Engineer: The target is an Activator of Hsp90 ATPase 1 family protein from Hyphomicrobiales: MLDARQTRSLTTEKDLEHPIEAVWRAMTDSEWLAVWFFPNDVEPVVGHKFTIWSRPIERWDGEFKCQVLAVEPGRMLRFRWSGGDDELKGFGRYIDTTVTWTISQLPNGGTHFVFVQEGIDAAATADAVYDVMLKGSQSVLNSLAKRLPDLIEHGA

The starting design is a 63-residue minibinder: MSEKEKEETIELIIEAVKEKGIDPLDAEEVYIKMWDEIIENDLAVNPIDAEEIYLEVLKRLRQ

A model of the two together, with the target as the first chain:
Amino acid sequence: MLDARQTRSLTTEKDLEHPIEAVWRAMTDSEWLAVWFFPNDVEPVVGHKFTIWSRPIERWDGEFKCQVLAVEPGRMLRFRWSGGDDELKGFGRYIDTTVTWTISQLPNGGTHFVFVQEGIDAAATADAVYDVMLKGSQSVLNSLAKRLPDLIEHGA
Amino acid sequence: MSEKEKEETIELIIEAVKEKGIDPLDAEEVYIKMWDEIIENDLAVNPIDAEEIYLEVLKRLRQ
Repeated sequence: MLDARQTRSLTTEKDLEHPIEAVWRAMTDSEWLAVWFFPNDVEPVVGHKFTIWSRPIERWDGEFKCQVLAVEPGRMLRFRWSGGDDELKGFGRYIDTTVTWTISQLPNGGTHFVFVQEGIDAAATADAVYDVMLKGSQSVLNSLAKRLPDLIEHGA
Repeated sequence: MSEKEKEETIELIIEAVKEKGIDPLDAEEVYIKMWDEIIENDLAVNPIDAEEIYLEVLKRLRQ
């Protein structure tokens, strides 16, 4: 294999205290999603194109271009997550990945959340940057767990 | 995050960058160190707040 593109994936998991219905809303209601993830205009409809709004910098307008690829209500949302600038290495670096968020009910009535991101370009992504991506996904789920009680009680 | 939490996090990361001897002009190394600190301190930071913190850390380090 002379120039075949190699990709990596990451997986981050977390048990949440709240039921499937609340977590599903947090994944698919753009106002709730914005509290623990990014500002966005997601809708859980296959084919829906949406934006994740990051912070603009000199080389990049801060917009990730996304598209919903699959929806299993109360169970799974998969979307393409693309954007960034190919000359940047850290913040604002180019990605073109697929994210799958899968949830399932725990015996205690809570929710198990699995965050998978695939298609991470191995050649363009140094190990330290890959570790940043993994840590970022961990922080995202930690933020969800922290913010979900208030979201349920008061809304976004 | 509250504004107080953001400020405390910014200060934590600035001190960690200085302690490690990371060049303030090395934006990639500062970014990597910020994420190390976020996880090591069990902070629950959403990505948009993390980006704000990162940019402010860079700004202060370069003053």

How does it sit?

Analyst: Its second helix lies against target Phe91, Val132 and Lys135, the following loop passes target Ser139, and its third helix meets target loops around Phe38 and Arg55. All structures and outcomes here are computed, not measured.

Engineer: Binder Ile38 grazes target Ser139, while Glu51 hydrogen-bonds to target Ser54 and the Arg55 backbone. Which way do Ile38→Leu and Glu51→Leu together move binding?

Analyst: Sharply downward, by prediction. Leu38 makes no lasting contact, and Leu51 packs but cannot form those bonds. That probably matters, though the mutations aren't separated. The start remains the reference.

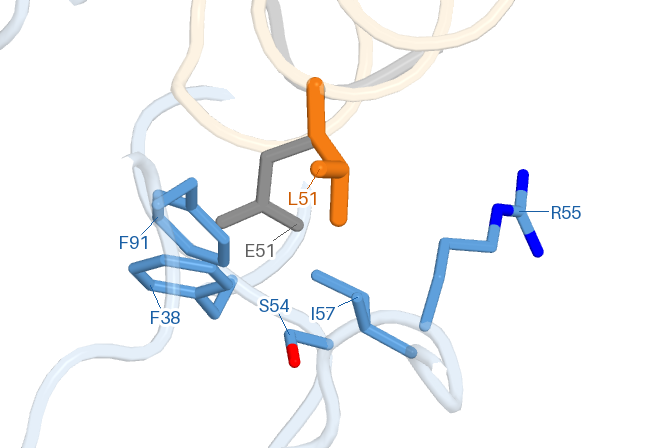
Glu51→Leu near target Ser54, Arg55 and Phe91, with the old side chain gray, the new one orange and target residues blue. Dashes in these pictures mark polar contacts in a single prediction; some don't hold up in repeat predictions, and the text doesn't count them.

Engineer: Binder Asp36 forms a salt bridge with target Lys135. True or false: Asp36→Asn binds about as well as the reference?

Analyst: True, as modelled. Asn36 hydrogen-bonds to that lysine, so the charge seems optional. We keep Asp36.

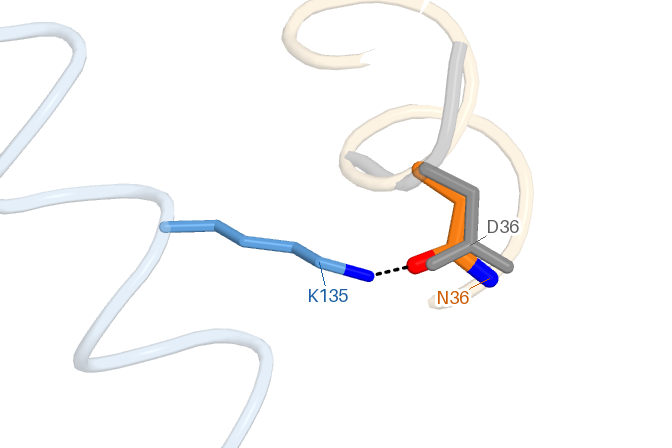
Asp36→Asn beside target Lys135.

Engineer: Binder Val45 hydrogen-bonds through its backbone to target Ser139. What happens with Val45→Thr?

Analyst: Predicted binding decreases, so valine stays. The bond survives, and the contacts don't explain the loss.

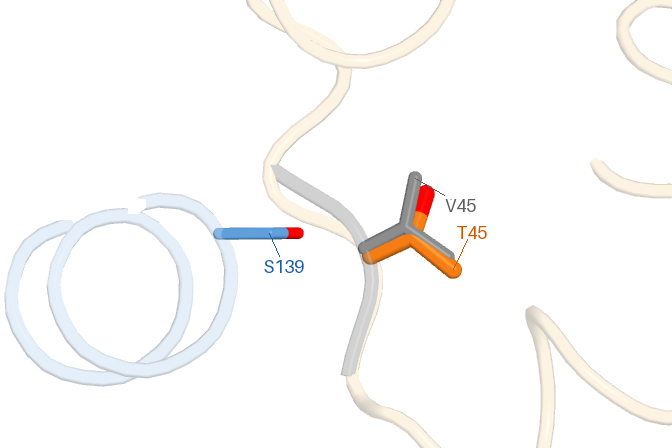
Val45→Thr beside target Ser139.

Engineer: Binder Ile48 rests on target Pro39 and Ser54. Where does Ile48→Tyr take binding?

Analyst: Upward in the prediction, and this mutant becomes the reference. Tyr48 also reaches target Phe38, Trp53 and Arg55, and its backbone hydrogen-bonds to Arg55. Engaging both loops more fully probably helps.

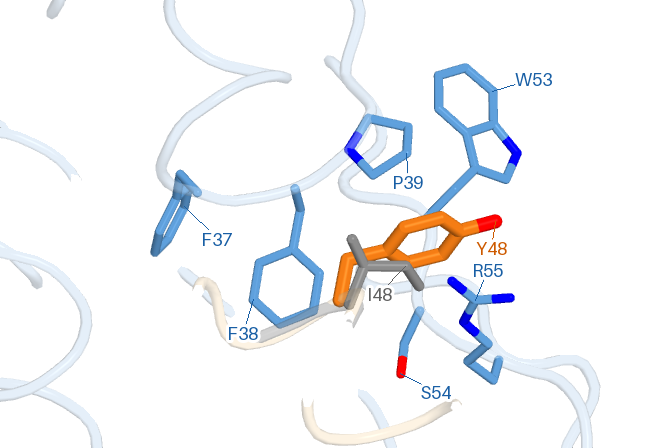
Ile48→Tyr among target Phe38, Pro39, Trp53, Ser54 and Arg55.

Engineer: Binder Ala44 touches target Asn142 and Lys146. Is Ala44→Tyr about equal to the reference?

Analyst: Yes, the predictions are about level. The ring finds only the same partners, and binder Glu5 loses its salt bridge to target Lys146. Alanine stays.

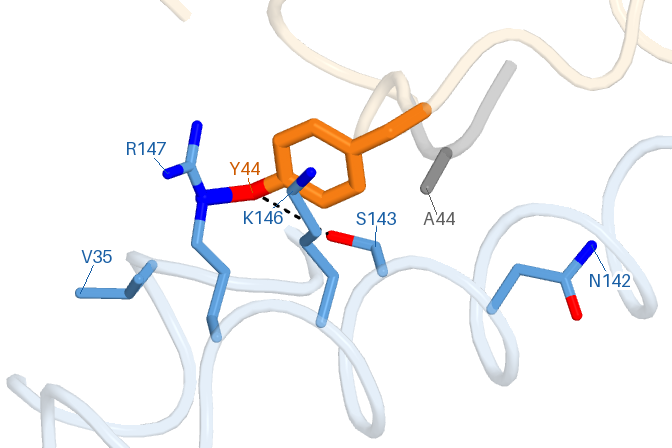
Ala44→Tyr near target Asn142 and Lys146.

Engineer: Binder Glu28 leans on target Lys89, and binder Trp35 covers target Val132, Lys135, Gly136 and Ser139. Suppose we introduce Glu28→Gln with Trp35→Asn?

Analyst: Computed binding falls, so neither is kept. Gln28 only brushes the target, and Asn35 retains just Val132. Losing the broad ring against the target helix is a plausible cause, but either mutation could contribute.

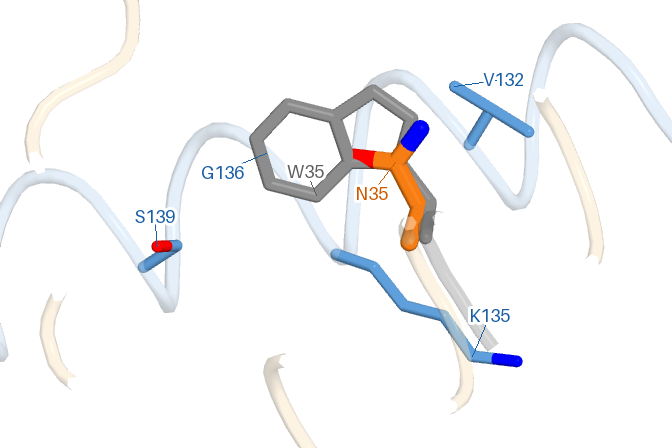
Trp35→Asn facing target Val132, Lys135, Gly136 and Ser139.

Engineer: Binder Ile32 contacts target Val132, and Tyr48 spans the two target loops. Which direction for Ile32→Ala plus Tyr48→Leu?

Analyst: Far downward in the model, so both are dropped. Ala32 scarcely reaches Val132, while Leu48 keeps only Pro39 and Ser54. Binder Glu52 also loses target Arg55. Thinner contact at both sites may add up.

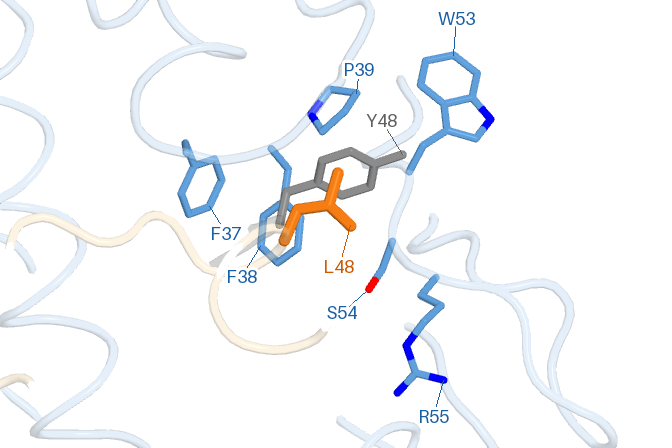
Tyr48→Leu near target Phe38, Pro39, Ser54 and Arg55.

Engineer: Binder Glu28 touches target Lys89, and Leu43 skims target Ser139. My claim: Glu28→Met with Leu43→Ala matches the reference.

Analyst: False; it is predicted to bind worse and is set aside. Met28 shifts to target Val129, and Ala43 still hardly meets Ser139. These contacts don't single out a cause.

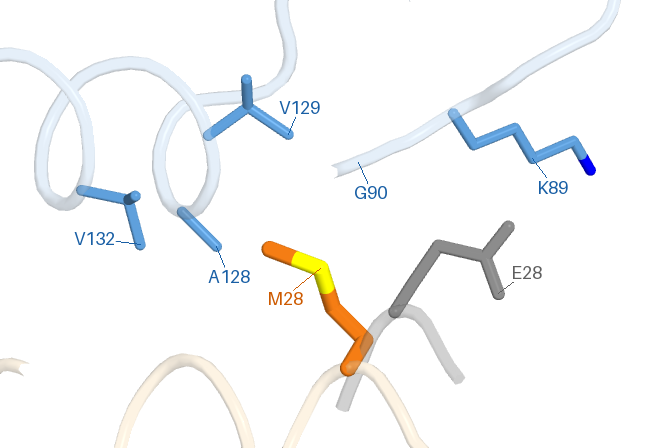
Glu28→Met near target Lys89 and Val129.

Engineer: Back to binder Tyr48, lying across target Phe38, Pro39 and Trp53 through Arg55. What does Tyr48→Asp do?

Analyst: Expected binding stays put, and tyrosine is retained. Asp48 keeps Phe38, Pro39 and the backbone bond to Arg55, and adds a salt bridge with that arginine. Charge pairing apparently makes up for the ring.

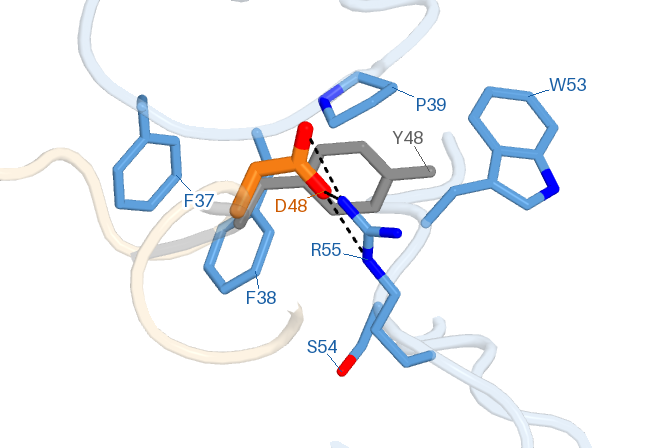
Tyr48→Asp near target Phe38, Pro39 and Arg55.

Engineer: Binder Glu51 lies against target Phe38, Arg55 and Phe91, bonding to Ser54 and the Arg55 backbone. Which way does Glu51→Arg move things?

Analyst: Predicted binding goes down. Arg51 preserves the packing and the Ser54 bond but loses the one to the Arg55 backbone. A positive charge beside that arginine is probably unwelcome too.

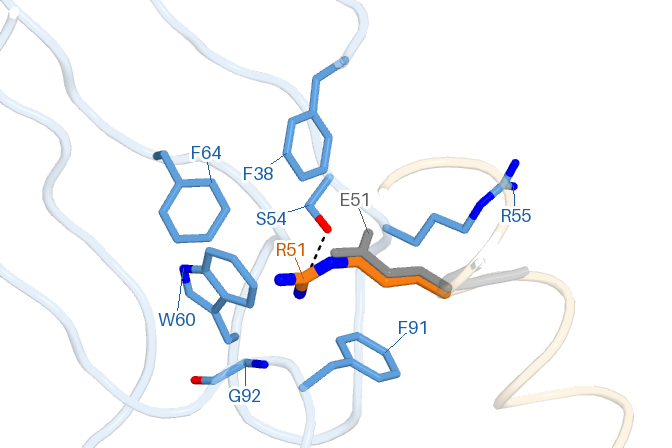
Glu51→Arg among target Phe38, Ser54, Arg55 and Phe91.

Engineer: From that same hydrogen-bonded glutamate, is Glu51→Lys about equal to the reference?

Analyst: No, it is modelled as weaker. Lys51 touches target Arg55 and Phe91 with neither bond. Every replacement has lost the Arg55 backbone bond, suggesting this site wants an acceptor. Glu51 stays.

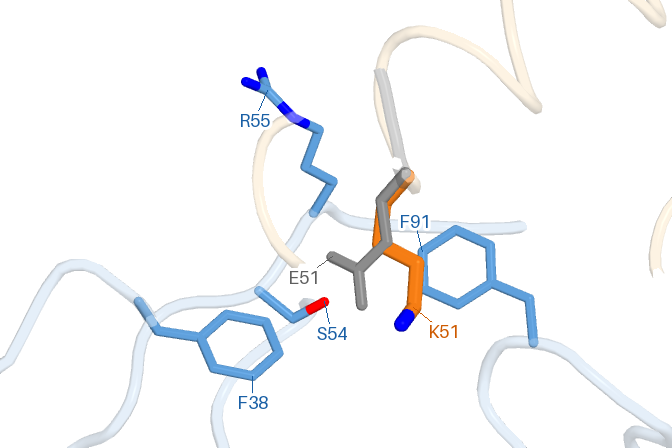
Glu51→Lys near target Ser54, Arg55 and Phe91.

Engineer: Binder Ala44 still sits by target Asn142 and Lys146. What if we try Ala44→Leu?

Analyst: Computed binding holds steady, so the reference stands. Like tyrosine, leucine meets the same partners, and extra bulk seems to buy nothing.

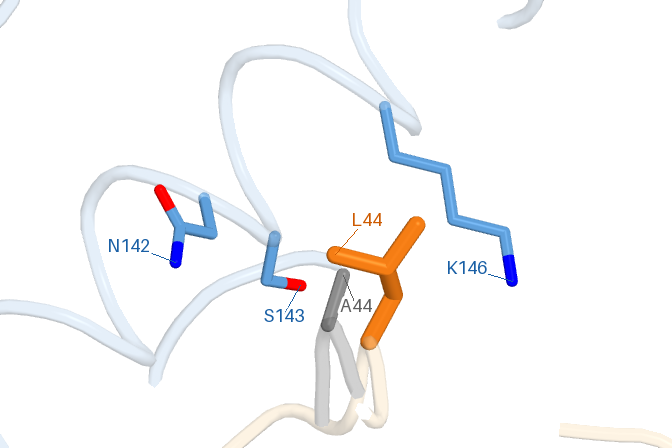
Ala44→Leu near target Asn142 and Lys146.

Engineer: Binder Leu43 grazes target Ser139, which Val45's backbone bonds to. Do Leu43→Asn and Val45→Ile shift binding?

Analyst: Not appreciably, by prediction, and neither is adopted. Ile45 keeps the bond, and Asn43's backbone bonds to target Ser139 and Asn142. Binder Trp35 loses target Lys135 and Gly136, perhaps offsetting that gain.

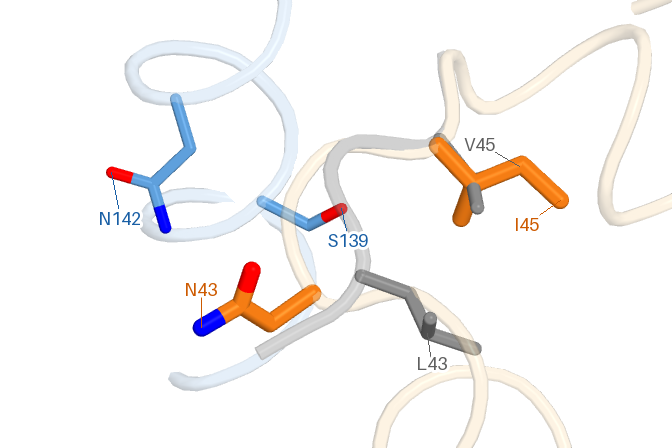
Val45→Ile and Leu43→Asn near target Ser139 and Asn142.

Engineer: Binder Tyr31 rests against target Gly90, Phe91 and Val132. True or false: Tyr31→Thr binds about equally?

Analyst: True in the model, though tyrosine stays. Thr31 keeps only Phe91, but binder Met34 now touches it too, and Glu28 pairs with target Arg93. Those neighbours may compensate.

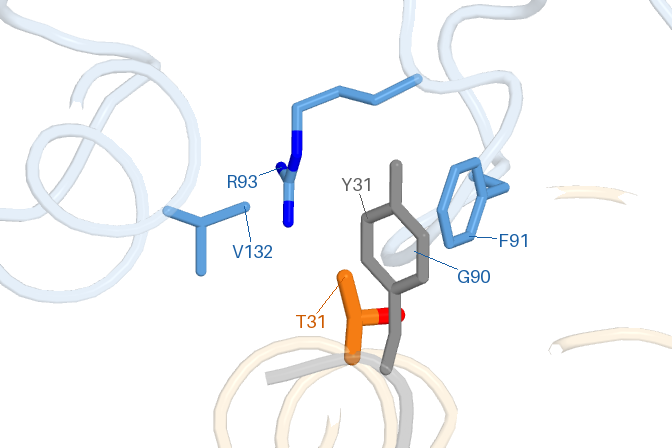
Tyr31→Thr near target Gly90, Phe91 and Val132.

Engineer: Binder Glu28 contacts target Lys89. Binder Asn46 bonds to the target Val35 backbone and touches target Trp36 and Phe37. What happens with Glu28→Asp and Asn46→Ser?

Analyst: Predicted binding increases, making this the reference. Asp28 hydrogen-bonds to the target Gly90 backbone. Ser46 keeps only Trp36, while binder Tyr48 gains a backbone-to-backbone bond with Phe37. The smaller serine may let the chains settle closer, but credit belongs to the pair.

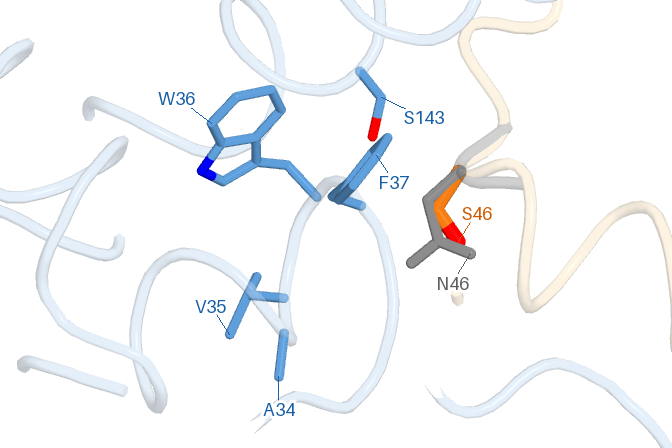
Asn46→Ser near target Val35, Trp36 and Phe37.

Engineer: With binder Ser46 against target Trp36, where does Ser46→Tyr send binding?

Analyst: Steeply downward, as computed, so serine stays. Tyr46 packs along target Ala34 through Phe37 and bonds to the Ala34 backbone. The added contacts don't explain the drop; possibly the ring is too bulky to fit comfortably.

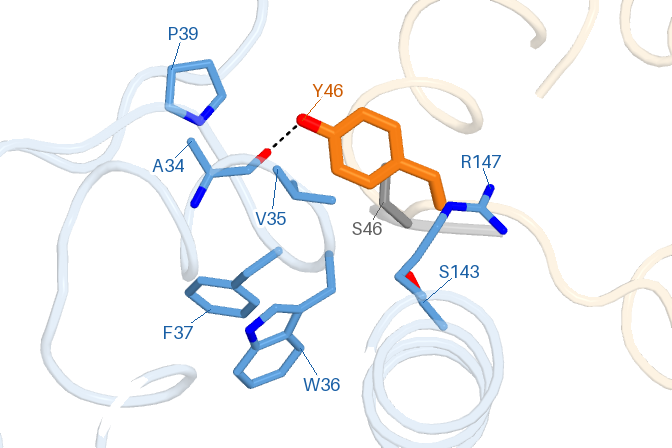
Ser46→Tyr beside target Ala34, Val35, Trp36 and Phe37.

Engineer: Binder Val45 has its backbone bond to target Ser139, and Glu52 a salt bridge with target Arg55. Is Val45→Pro with Glu52→Leu about level with the reference?

Analyst: Yes, by prediction, and neither is carried forward. Pro45 keeps the bond, while Leu52 has no stable contact. The bridge may be dispensable, or offset by binder Ser46's new backbone bond to target Ser143.

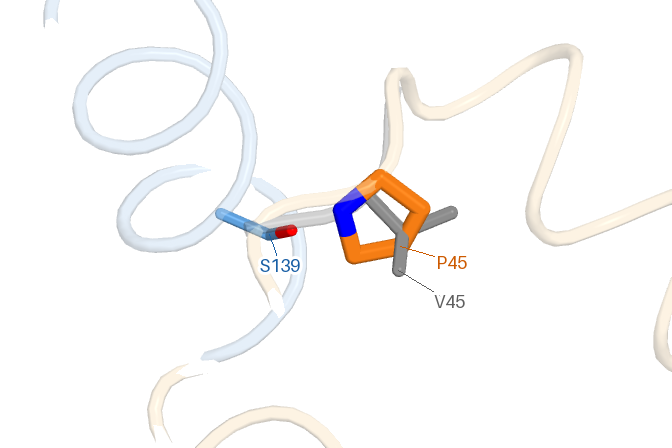
Val45→Pro beside target Ser139.

Engineer: Binder Trp35 covers the target helix from Val132 to Ser139, and Leu55 touches target Arg55 and Ile57. Suppose we make Trp35→His and Leu55→Gln?

Analyst: Modelled binding decreases, so we keep neither. His35 hydrogen-bonds to Ser139 but gives up Val132 and Gly136, and Gln55 keeps only Ile57. Reduced nonpolar packing is a likely cause, though again tryptophan isn't changed alone.

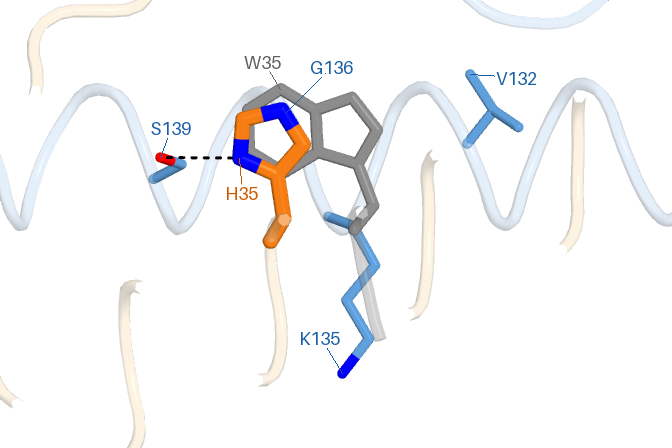
Trp35→His facing target Val132, Lys135, Gly136 and Ser139.

Engineer: Binder Asp28 bonds to the target Gly90 backbone, and Val45 to target Ser139. Which way for Asp28→Gly with Val45→Ala?

Analyst: Downward, the prediction says. Ala45 keeps its bond, but Gly28 loses Gly90, and binder Glu51 loses its bond to target Ser54. Those losses, or a looser helix with glycine, could be responsible.

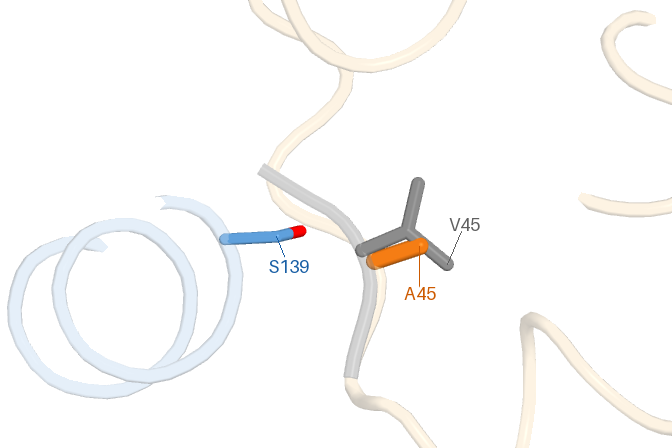
Val45→Ala beside target Ser139.

Engineer: Which design comes out best overall?

Analyst: The one carrying Glu28→Asp, Asn46→Ser and Ile48→Tyr, predicted to bind far better than the start, with a confidently modelled interface: MSEKEKEETIELIIEAVKEKGIDPLDADEVYIKMWDEIIENDLAVSPYDAEEIYLEVLKRLRQ

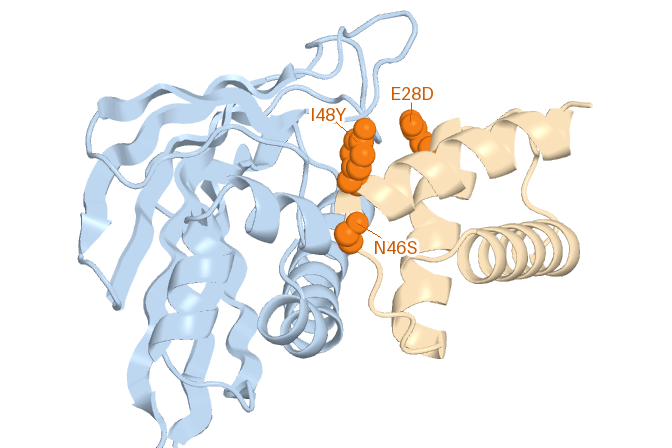
The final complex, with the target pale blue, the binder pale orange and side chains that differ from the start as orange spheres.

Engineer: So what does this target want from a binder?

Analyst: The predictions favor a third helix that engages the target loops: Pro47 against target Phe37, Phe38 and Val140, tyrosine or aspartate at binder position 48 reaching target Phe38 and Arg55, and Glu51 bonding to target Ser54 and the Arg55 backbone. They favor binder Asp28 together with a small Ser46. Binder Trp35 and Ile32 appear to supply useful nonpolar packing on target Val132, though that evidence comes from paired mutations. Binder positions 31, 36 and 44 look more tolerant. They disfavor positive charge at binder position 51, tyrosine at 46 and threonine at 45, and additional contacts alone don't ensure stronger predicted binding.